Interviewer: The target is the molybdopterin synthase sulfur carrier subunit from Actinomycetota.

Target sequence: MATVLFFAQAREAAGTGMLTSEGSTIAEVMDDLCSRLGTGFAEVAATSRVWRNGEPAGGDDPVGRTDEVAVLPPVSGG

Starting minibinder: GPTPEETLARVFEFLRNDPKAPDTLVEIAEEHLETAQSMPPEQARRSIRAFLRILRALARENGISIDYLMQ

The predicted pose of the binder on its target:
Amino acid sequence: MATVLFFAQAREAAGTGMLTSEGSTIAEVMDDLCSRLGTGFAEVAATSRVWRNGEPAGGDDPVGRTDEVAVLPPVSGG
Amino acid sequence: GPTPEETLARVFEFLRNDPKAPDTLVEIAEEHLETAQSMPPEQARRSIRAFLRILRALARENGISIDYLMQ
């Protein structure tokens, strides 16, 4: 299970700063989170950047149990 | 050496004084520094370390290096 970190509005929508996920790709992790956290989180996640171990990540990128996945909303105000 | 909390505080101060840093980048750094204070210590440390790696990448996207602060 990988560690998932939430920041800013994603943290507010998730109701926590940190969870774990059993997904084995970024897409699977995000699907798992949206299913568990509901539509409010899913709306924020849809416009968020996703990071793996401090690098931008794509949906097909593999995720292992030592990876840290981060969800960060757009940095623009407003 | 400095704690993850001290490092994030130094990065926040640096970014808020750099004219190349978008306001939202500065705001997210400040918010996480504040939010981490309410986390259990081990969780806070881990979260801050992960966040600092992302801040480094975002800063680089804006032509800003914070590498020397992340010793």
């Amino acid at each position: 299970m990988a560690t998932v970190l939430f920041f800013a509005q994603a943290r507010e929508a998730a109701g926590t700063g940190m969870l774990t996920s059993e997904g084995s790709t970024i897409a699977e992790v995000m699907d798992d989170l949206c299913s568990r956290l509901g539509t409010g989180f899913a709306e924020v996640a849809a416009t968020s950047r996703v990071w793996r171990n401090g690098e931008p990540a794509g949906g097909d990128d593999p995720v292992g149990r030592t990876d840290e996945v981060a969800v960060l909303p757009p940095v623009s105000g407003g | 050496g400095p704690t993850p909390e001290e490092t994030l505080a130094r990065v926040f101060e640096f970014l808020r004084n750099d004219p190349k840093a978008p306001d939202t980048l500065v705001e997210i750094a400040e918010e996480h520094l504040e939010t981490a204070q309410s986390m259990p210590p081990e969780q806070a440390r881990r979260s801050i370390r992960a966040f600092l790696r992302i801040l480094r990448a975002l800063a680089r996207e804006n032509g800003i290096s914070i590498d020397y602060l992340m010793q």

All structures and binding outcomes here are computed, and none has been tested experimentally.

The first round changes the binder's leucine 25 to tyrosine, serine 47 to leucine and isoleucine 54 to leucine. Does this variant retain less predicted affinity than the start?

Designer: Yes, far less. Binder Ile54 originally rests against target Trp51, while the other two positions only graze the target. The variant has no reliable bound pose, so contacts cannot explain the loss. The starting design stays.

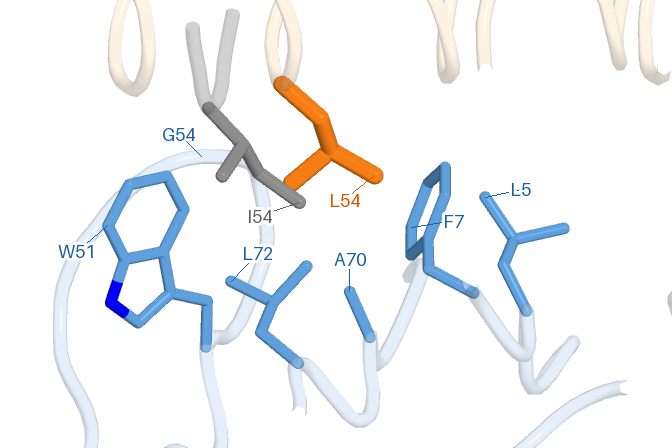
Isoleucine 54 to leucine near target Phe7, Trp51 and Leu72, with the old side chain gray, the new one orange and target residues blue. Here and below, any dashes link polar atoms that lie close in one sampled model; the description keeps to bonds found in a majority of the models.

Interviewer: Are isoleucine 28 to threonine, serine 47 to asparagine and leucine 58 to alanine likely to harm binding?

Designer: Yes, likely very harmful, so they are dropped. Binder Ile28 covers target Leu72 and Val75, and binder Leu58 meets target Trp51. Smaller or more polar side chains may strip away that hydrophobic cover, but no dependable pose emerges to show it.

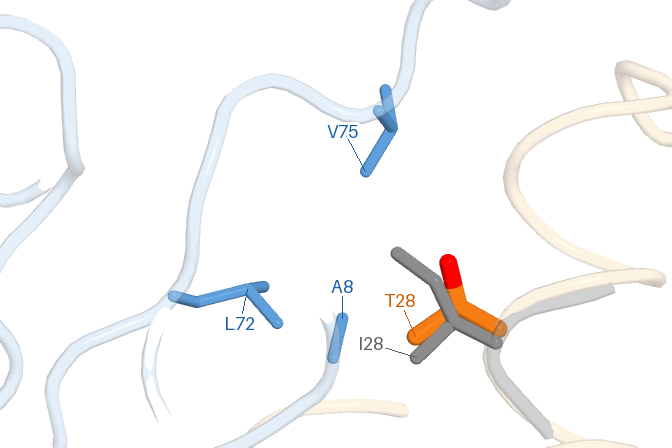
Isoleucine 28 to threonine, laid onto the earlier pose, with target Ala8, Leu72 and Val75.

Interviewer: Which way does predicted affinity move with glutamine 43 to alanine, isoleucine 54 to tyrosine and glutamate 61 to valine?

Designer: Sharply downward, so the start remains the best design so far. The original residues meet target Met18, Trp51 and Arg49, respectively. Valine cannot keep the salt bridge to that arginine, though with the variant's placement uncertain, the cause stays open.

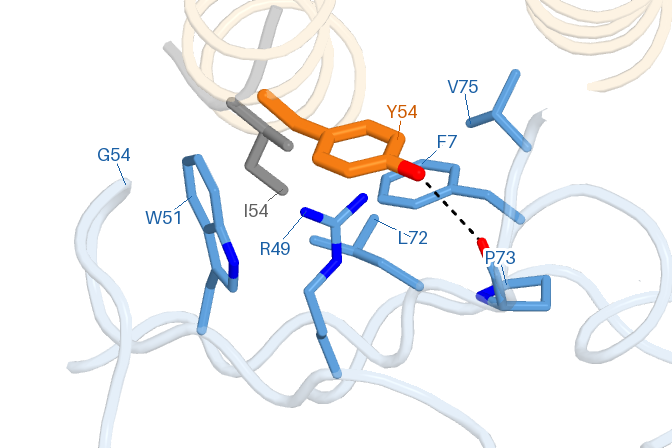
Isoleucine 54 to tyrosine, with target Phe7, Arg49, Trp51 and Leu72.

Interviewer: What happens to binding with threonine 35 to tyrosine and glutamine 37 to lysine?

Designer: It probably improves, and both mutations carry forward. Binder position 35, on the second helix, lies against target Arg11 before and after, while position 37 makes no lasting contact. The ring may offer the arginine a broader surface. Elsewhere, binder Ile54 gains target Phe7 and binder Leu58 gains target Val75, while binder Gln43 leaves target Met18.

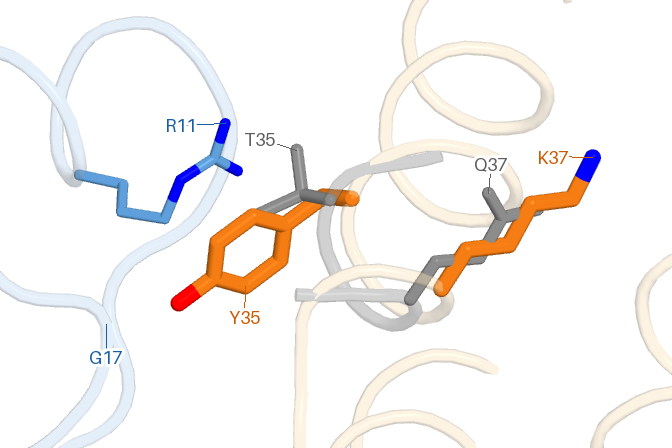
Threonine 35 to tyrosine and glutamine 37 to lysine, with target Arg11 and Gly17.

Interviewer: With leucine 25 to asparagine and serine 47 to arginine, is predicted affinity lower than in the best design so far?

Designer: Yes, much lower, and neither is kept. Binder Arg47 gains a salt bridge to target Glu68 and a hydrogen bond to target Thr3, but binder position 25 gives up target Val75, and the binder docks differently. New polar contacts need not mean a better interface.

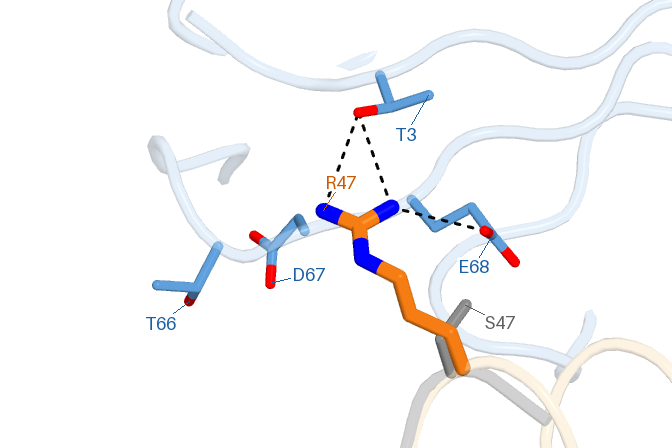
Serine 47 to arginine, with the old binder laid onto the new pose, near target Thr3 and Glu68.

Interviewer: Are glutamate 31 to arginine and tyrosine 35 to glutamine likely to be harmful?

Designer: Yes, a large loss is predicted, so both are discarded. Binder Glu31 forms a salt bridge with target Arg11, whereas its replacement lies against target Ala8. Binder Gln35 still touches that arginine. Reversing the charge beside a positive residue is a plausible cause, though it is not isolated.

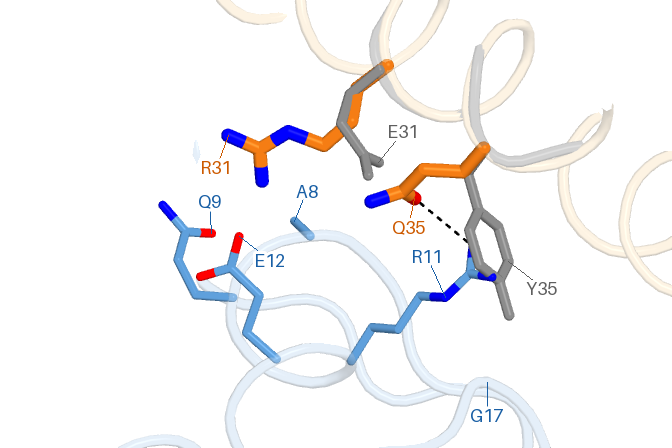
Glutamate 31 to arginine and tyrosine 35 to glutamine, with target Ala8, Arg11 and Glu12.

Interviewer: Where does modelled affinity go with proline 22 to leucine, arginine 46 to serine and alanine 50 to serine?

Designer: Strongly upward, and all three carry forward. In a binder loop, Leu22 settles onto target Val75, which proline only brushed. On the third helix, Ser50 hydrogen-bonds to the backbone of target Asn53, while binder position 46 releases target Thr3 and Glu68. The pose shifts, bringing binder Ile28 and Glu31 onto target Phe7. Giving up a salt bridge may allow a better overall fit, but no single mutation can take the credit.

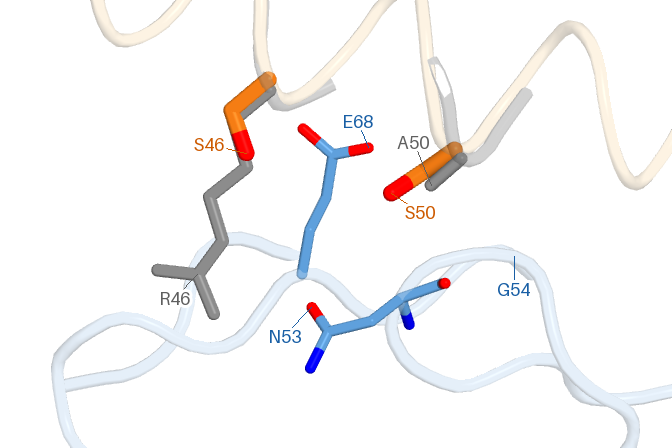
Alanine 50 to serine and arginine 46 to serine, with the old binder laid onto the new pose, near target Asn53, Gly54 and Glu68.

Interviewer: Do isoleucine 28 to alanine, glutamate 31 to glutamine and tyrosine 35 to threonine leave less predicted affinity?

Designer: No, about the same, and they are not adopted. Binder Ala28 still meets target Phe7, and binder Gln31 keeps the hydrogen bond to the backbone of target Ala8. The salt bridge at 31 and the tyrosine's broad packing disappear. New contacts, from binder Thr24 to target Ser76 and binder Leu58 to target Trp51, may compensate.

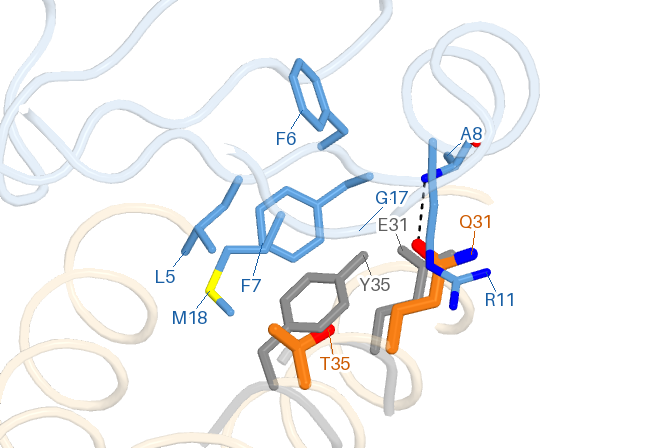
Tyrosine 35 to threonine and glutamate 31 to glutamine, with target Phe7, Ala8, Arg11 and Met18.

Interviewer: How does binding respond to tyrosine 35 to valine and phenylalanine 51 to tyrosine?

Designer: It probably deteriorates greatly, so the pair is dropped. Binder Val35 keeps target Gly17 and Met18 but loses target Leu5, Phe7, Arg11 and the backbone hydrogen bond at Phe6. Binder Glu31 also loses its salt bridge. Binder Tyr51 still meets target Phe7. Since the previous round tolerates a small residue at 35, the added hydroxyl at 51 may be poorly suited to this hydrophobic patch.

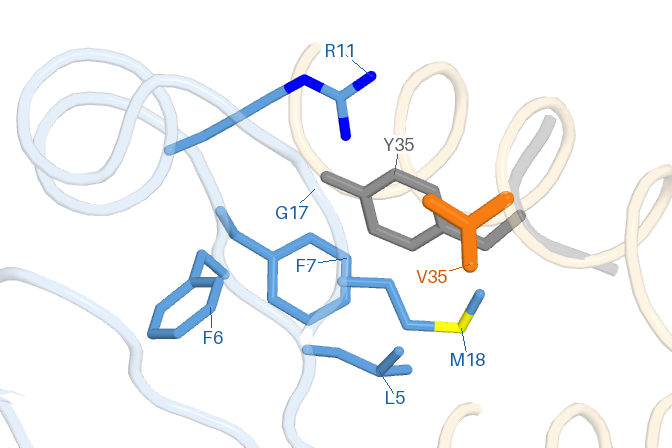
Tyrosine 35 to valine, with target Leu5, Phe7, Gly17 and Met18.

Interviewer: Would tyrosine 35 to methionine and leucine 69 to alanine be expected to hurt?

Designer: No, they are likely neutral, and the best design so far stands. Binder Met35 lacks the tyrosine's hydrogen bond but still reaches target Phe7, Gly17 and Met18, suggesting that flexible hydrophobic packing can serve here. Binder position 69 has no steady contact either way.

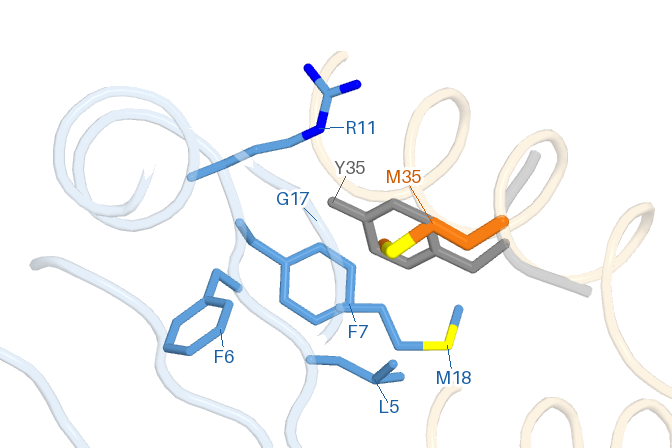
Tyrosine 35 to methionine, with target Phe7, Gly17 and Met18.

Interviewer: Which direction does predicted affinity take with threonine 24 to phenylalanine, phenylalanine 51 to leucine and isoleucine 54 to tyrosine?

Designer: Steeply downward, and none is kept. Binder positions 24 and 51 retain target Val75 and Phe7, respectively, and binder Tyr54 adds a hydrogen bond to target Glu68. But the pose shifts, and binder Leu25, Glu27 and Ile28 lose packing contacts. The bulkier rings may displace the second helix.

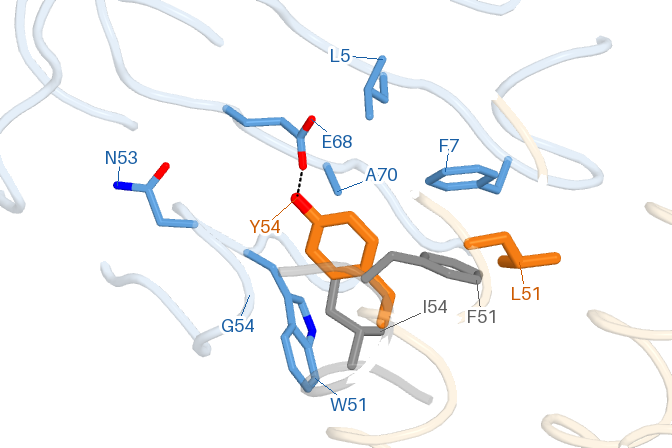
Isoleucine 54 to tyrosine and phenylalanine 51 to leucine, with target Phe7, Trp51 and Glu68.

Interviewer: What happens when the binder carries leucine 22 to proline and histidine 32 to alanine?

Designer: Binding probably improves, and both carry forward. Binder Pro22 now sits on target Val75 as leucine did, while binder Ala32 only skims target Phe7, where histidine packed. Binder Ile28 gains target Leu72, and binder Tyr35 and Ser50 gain hydrogen bonds to the target backbone at Gly17 and Gly54. Removing the histidine's bulk may let the helices settle, though the proline could contribute.

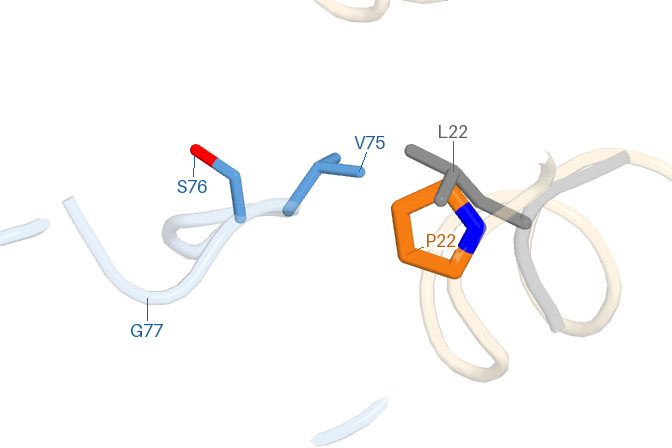
Leucine 22 to proline, with target Val75, Ser76 and Gly77.

Interviewer: Does a variant with isoleucine 54 to histidine and leucine 58 to glutamate hold less computed affinity?

Designer: Yes, far less, so it is set aside. Binder His54 keeps target Trp51 and Leu72, and binder Glu58 keeps target Val75 while adding a salt bridge to target Arg49. The contacts alone do not explain the drop. Burying polar groups against hydrophobic residues may cost more than the bridge returns.

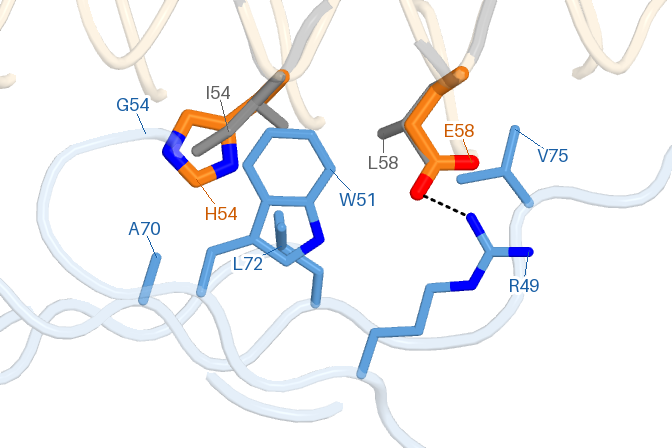
Isoleucine 54 to histidine and leucine 58 to glutamate, with target Arg49, Trp51, Leu72 and Val75.

Interviewer: Is harm likely from glutamate 27 to aspartate, glutamate 34 to glutamine and serine 50 to histidine?

Designer: No, they are likely neutral, and are not retained. The shorter binder Asp27 hardly reaches target Ala8, binder Gln34 loses a salt bridge to target Arg11, and binder Tyr35 loses its hydrogen bonds to the target backbone. Binder His50 exchanges a hydrogen bond to target Gly54 for one to target Glu68, and binder Arg53 picks up that glycine, perhaps balancing the losses.

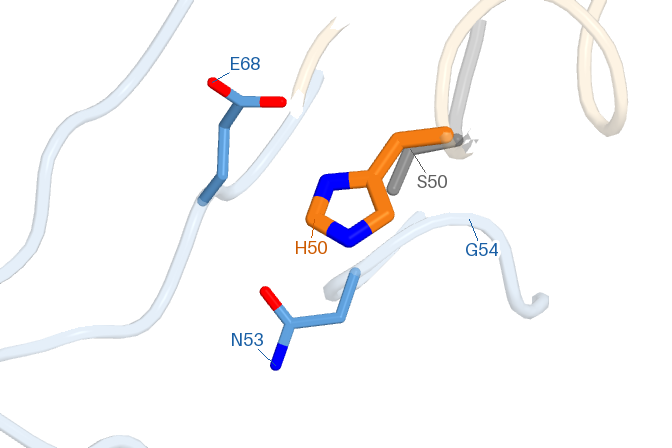
Serine 50 to histidine, with target Asn53, Gly54 and Glu68.

Interviewer: Which way does expected affinity move with threonine 24 to isoleucine and lysine 37 to arginine?

Designer: It stays about level, so the best design so far is unchanged. Binder position 24 trades a hydrogen bond to target Gln9 for packing against target Ala8 and Pro73, keeping target Val75. That looks like an even exchange. Binder position 37 still has no stable partner.

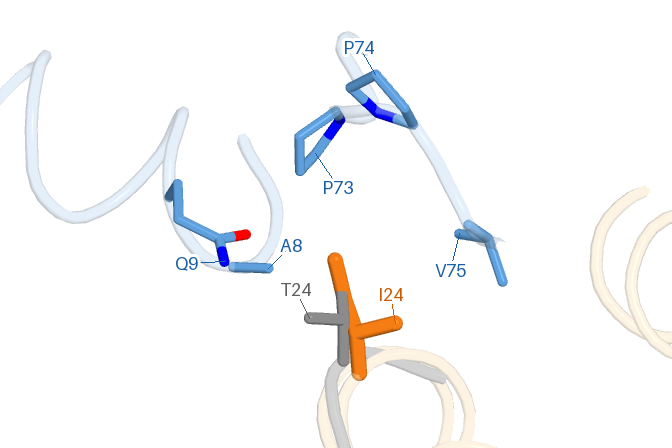
Threonine 24 to isoleucine, with target Ala8, Gln9, Pro73 and Val75.

Interviewer: What becomes of binding with phenylalanine 14 to alanine, glutamate 31 to glutamine and asparagine 62 to glutamine?

Designer: It probably stays level, and these are not adopted. Binder Gln31 loses the salt bridge but keeps its packing and its hydrogen bond to the backbone of target Ala8, again suggesting that the negative charge is dispensable. Binder Gln62 leans more fully on target Val75, and binder position 14 has no steady target contact.

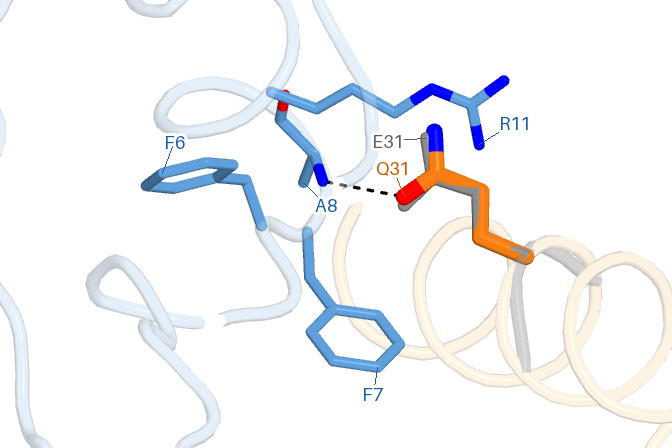
Glutamate 31 to glutamine, with target Phe7, Ala8 and Arg11.

Interviewer: Which design comes out best overall?

Designer: The one from round twelve, predicted to bind far better than the start. It carries histidine 32 to alanine, threonine 35 to tyrosine, glutamine 37 to lysine, arginine 46 to serine and alanine 50 to serine.

Final sequence: GPTPEETLARVFEFLRNDPKAPDTLVEIAEEALEYAKSMPPEQARSSIRSFLRILRALARENGISIDYLMQ

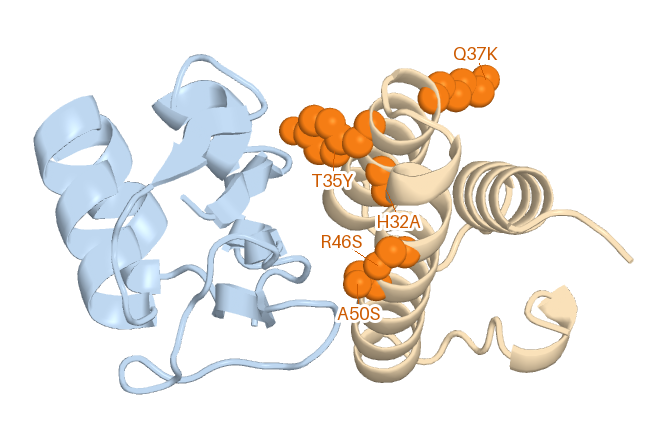
The final complex, with the target pale blue, the binder pale orange and side chains that differ from the start as orange spheres.

Interviewer: What does this target want from a binder?

Designer: The predictions favor hydrophobic cover over the target's strand residues Leu5, Phe7, Trp51 and Leu72 and its loop residue Val75, supplied by binder Ile28, Phe51, Ile54, Ala57 and Leu58. At binder position 35 they favor tyrosine, which both packs and bonds to the target backbone, though methionine does about as well. Small residues at binder positions 32 and 46 accompany predicted gains.

Around that core, they favor hydrogen-bonding side chains on the binder: glutamate or glutamine at 31, serine or histidine at 50, and serine at 47, facing target Glu68. Binder Glu34 and Glu61 pair with target Arg11 and Arg49, but extra salt bridges do not guarantee a gain.

They argue against arginine at binder position 31, larger residues at 47, and replacing binder Leu25, Phe51, Ile54 or Leu58, particularly with polar side chains. Each warning comes from mutations made in combination, so the individual costs remain inferences.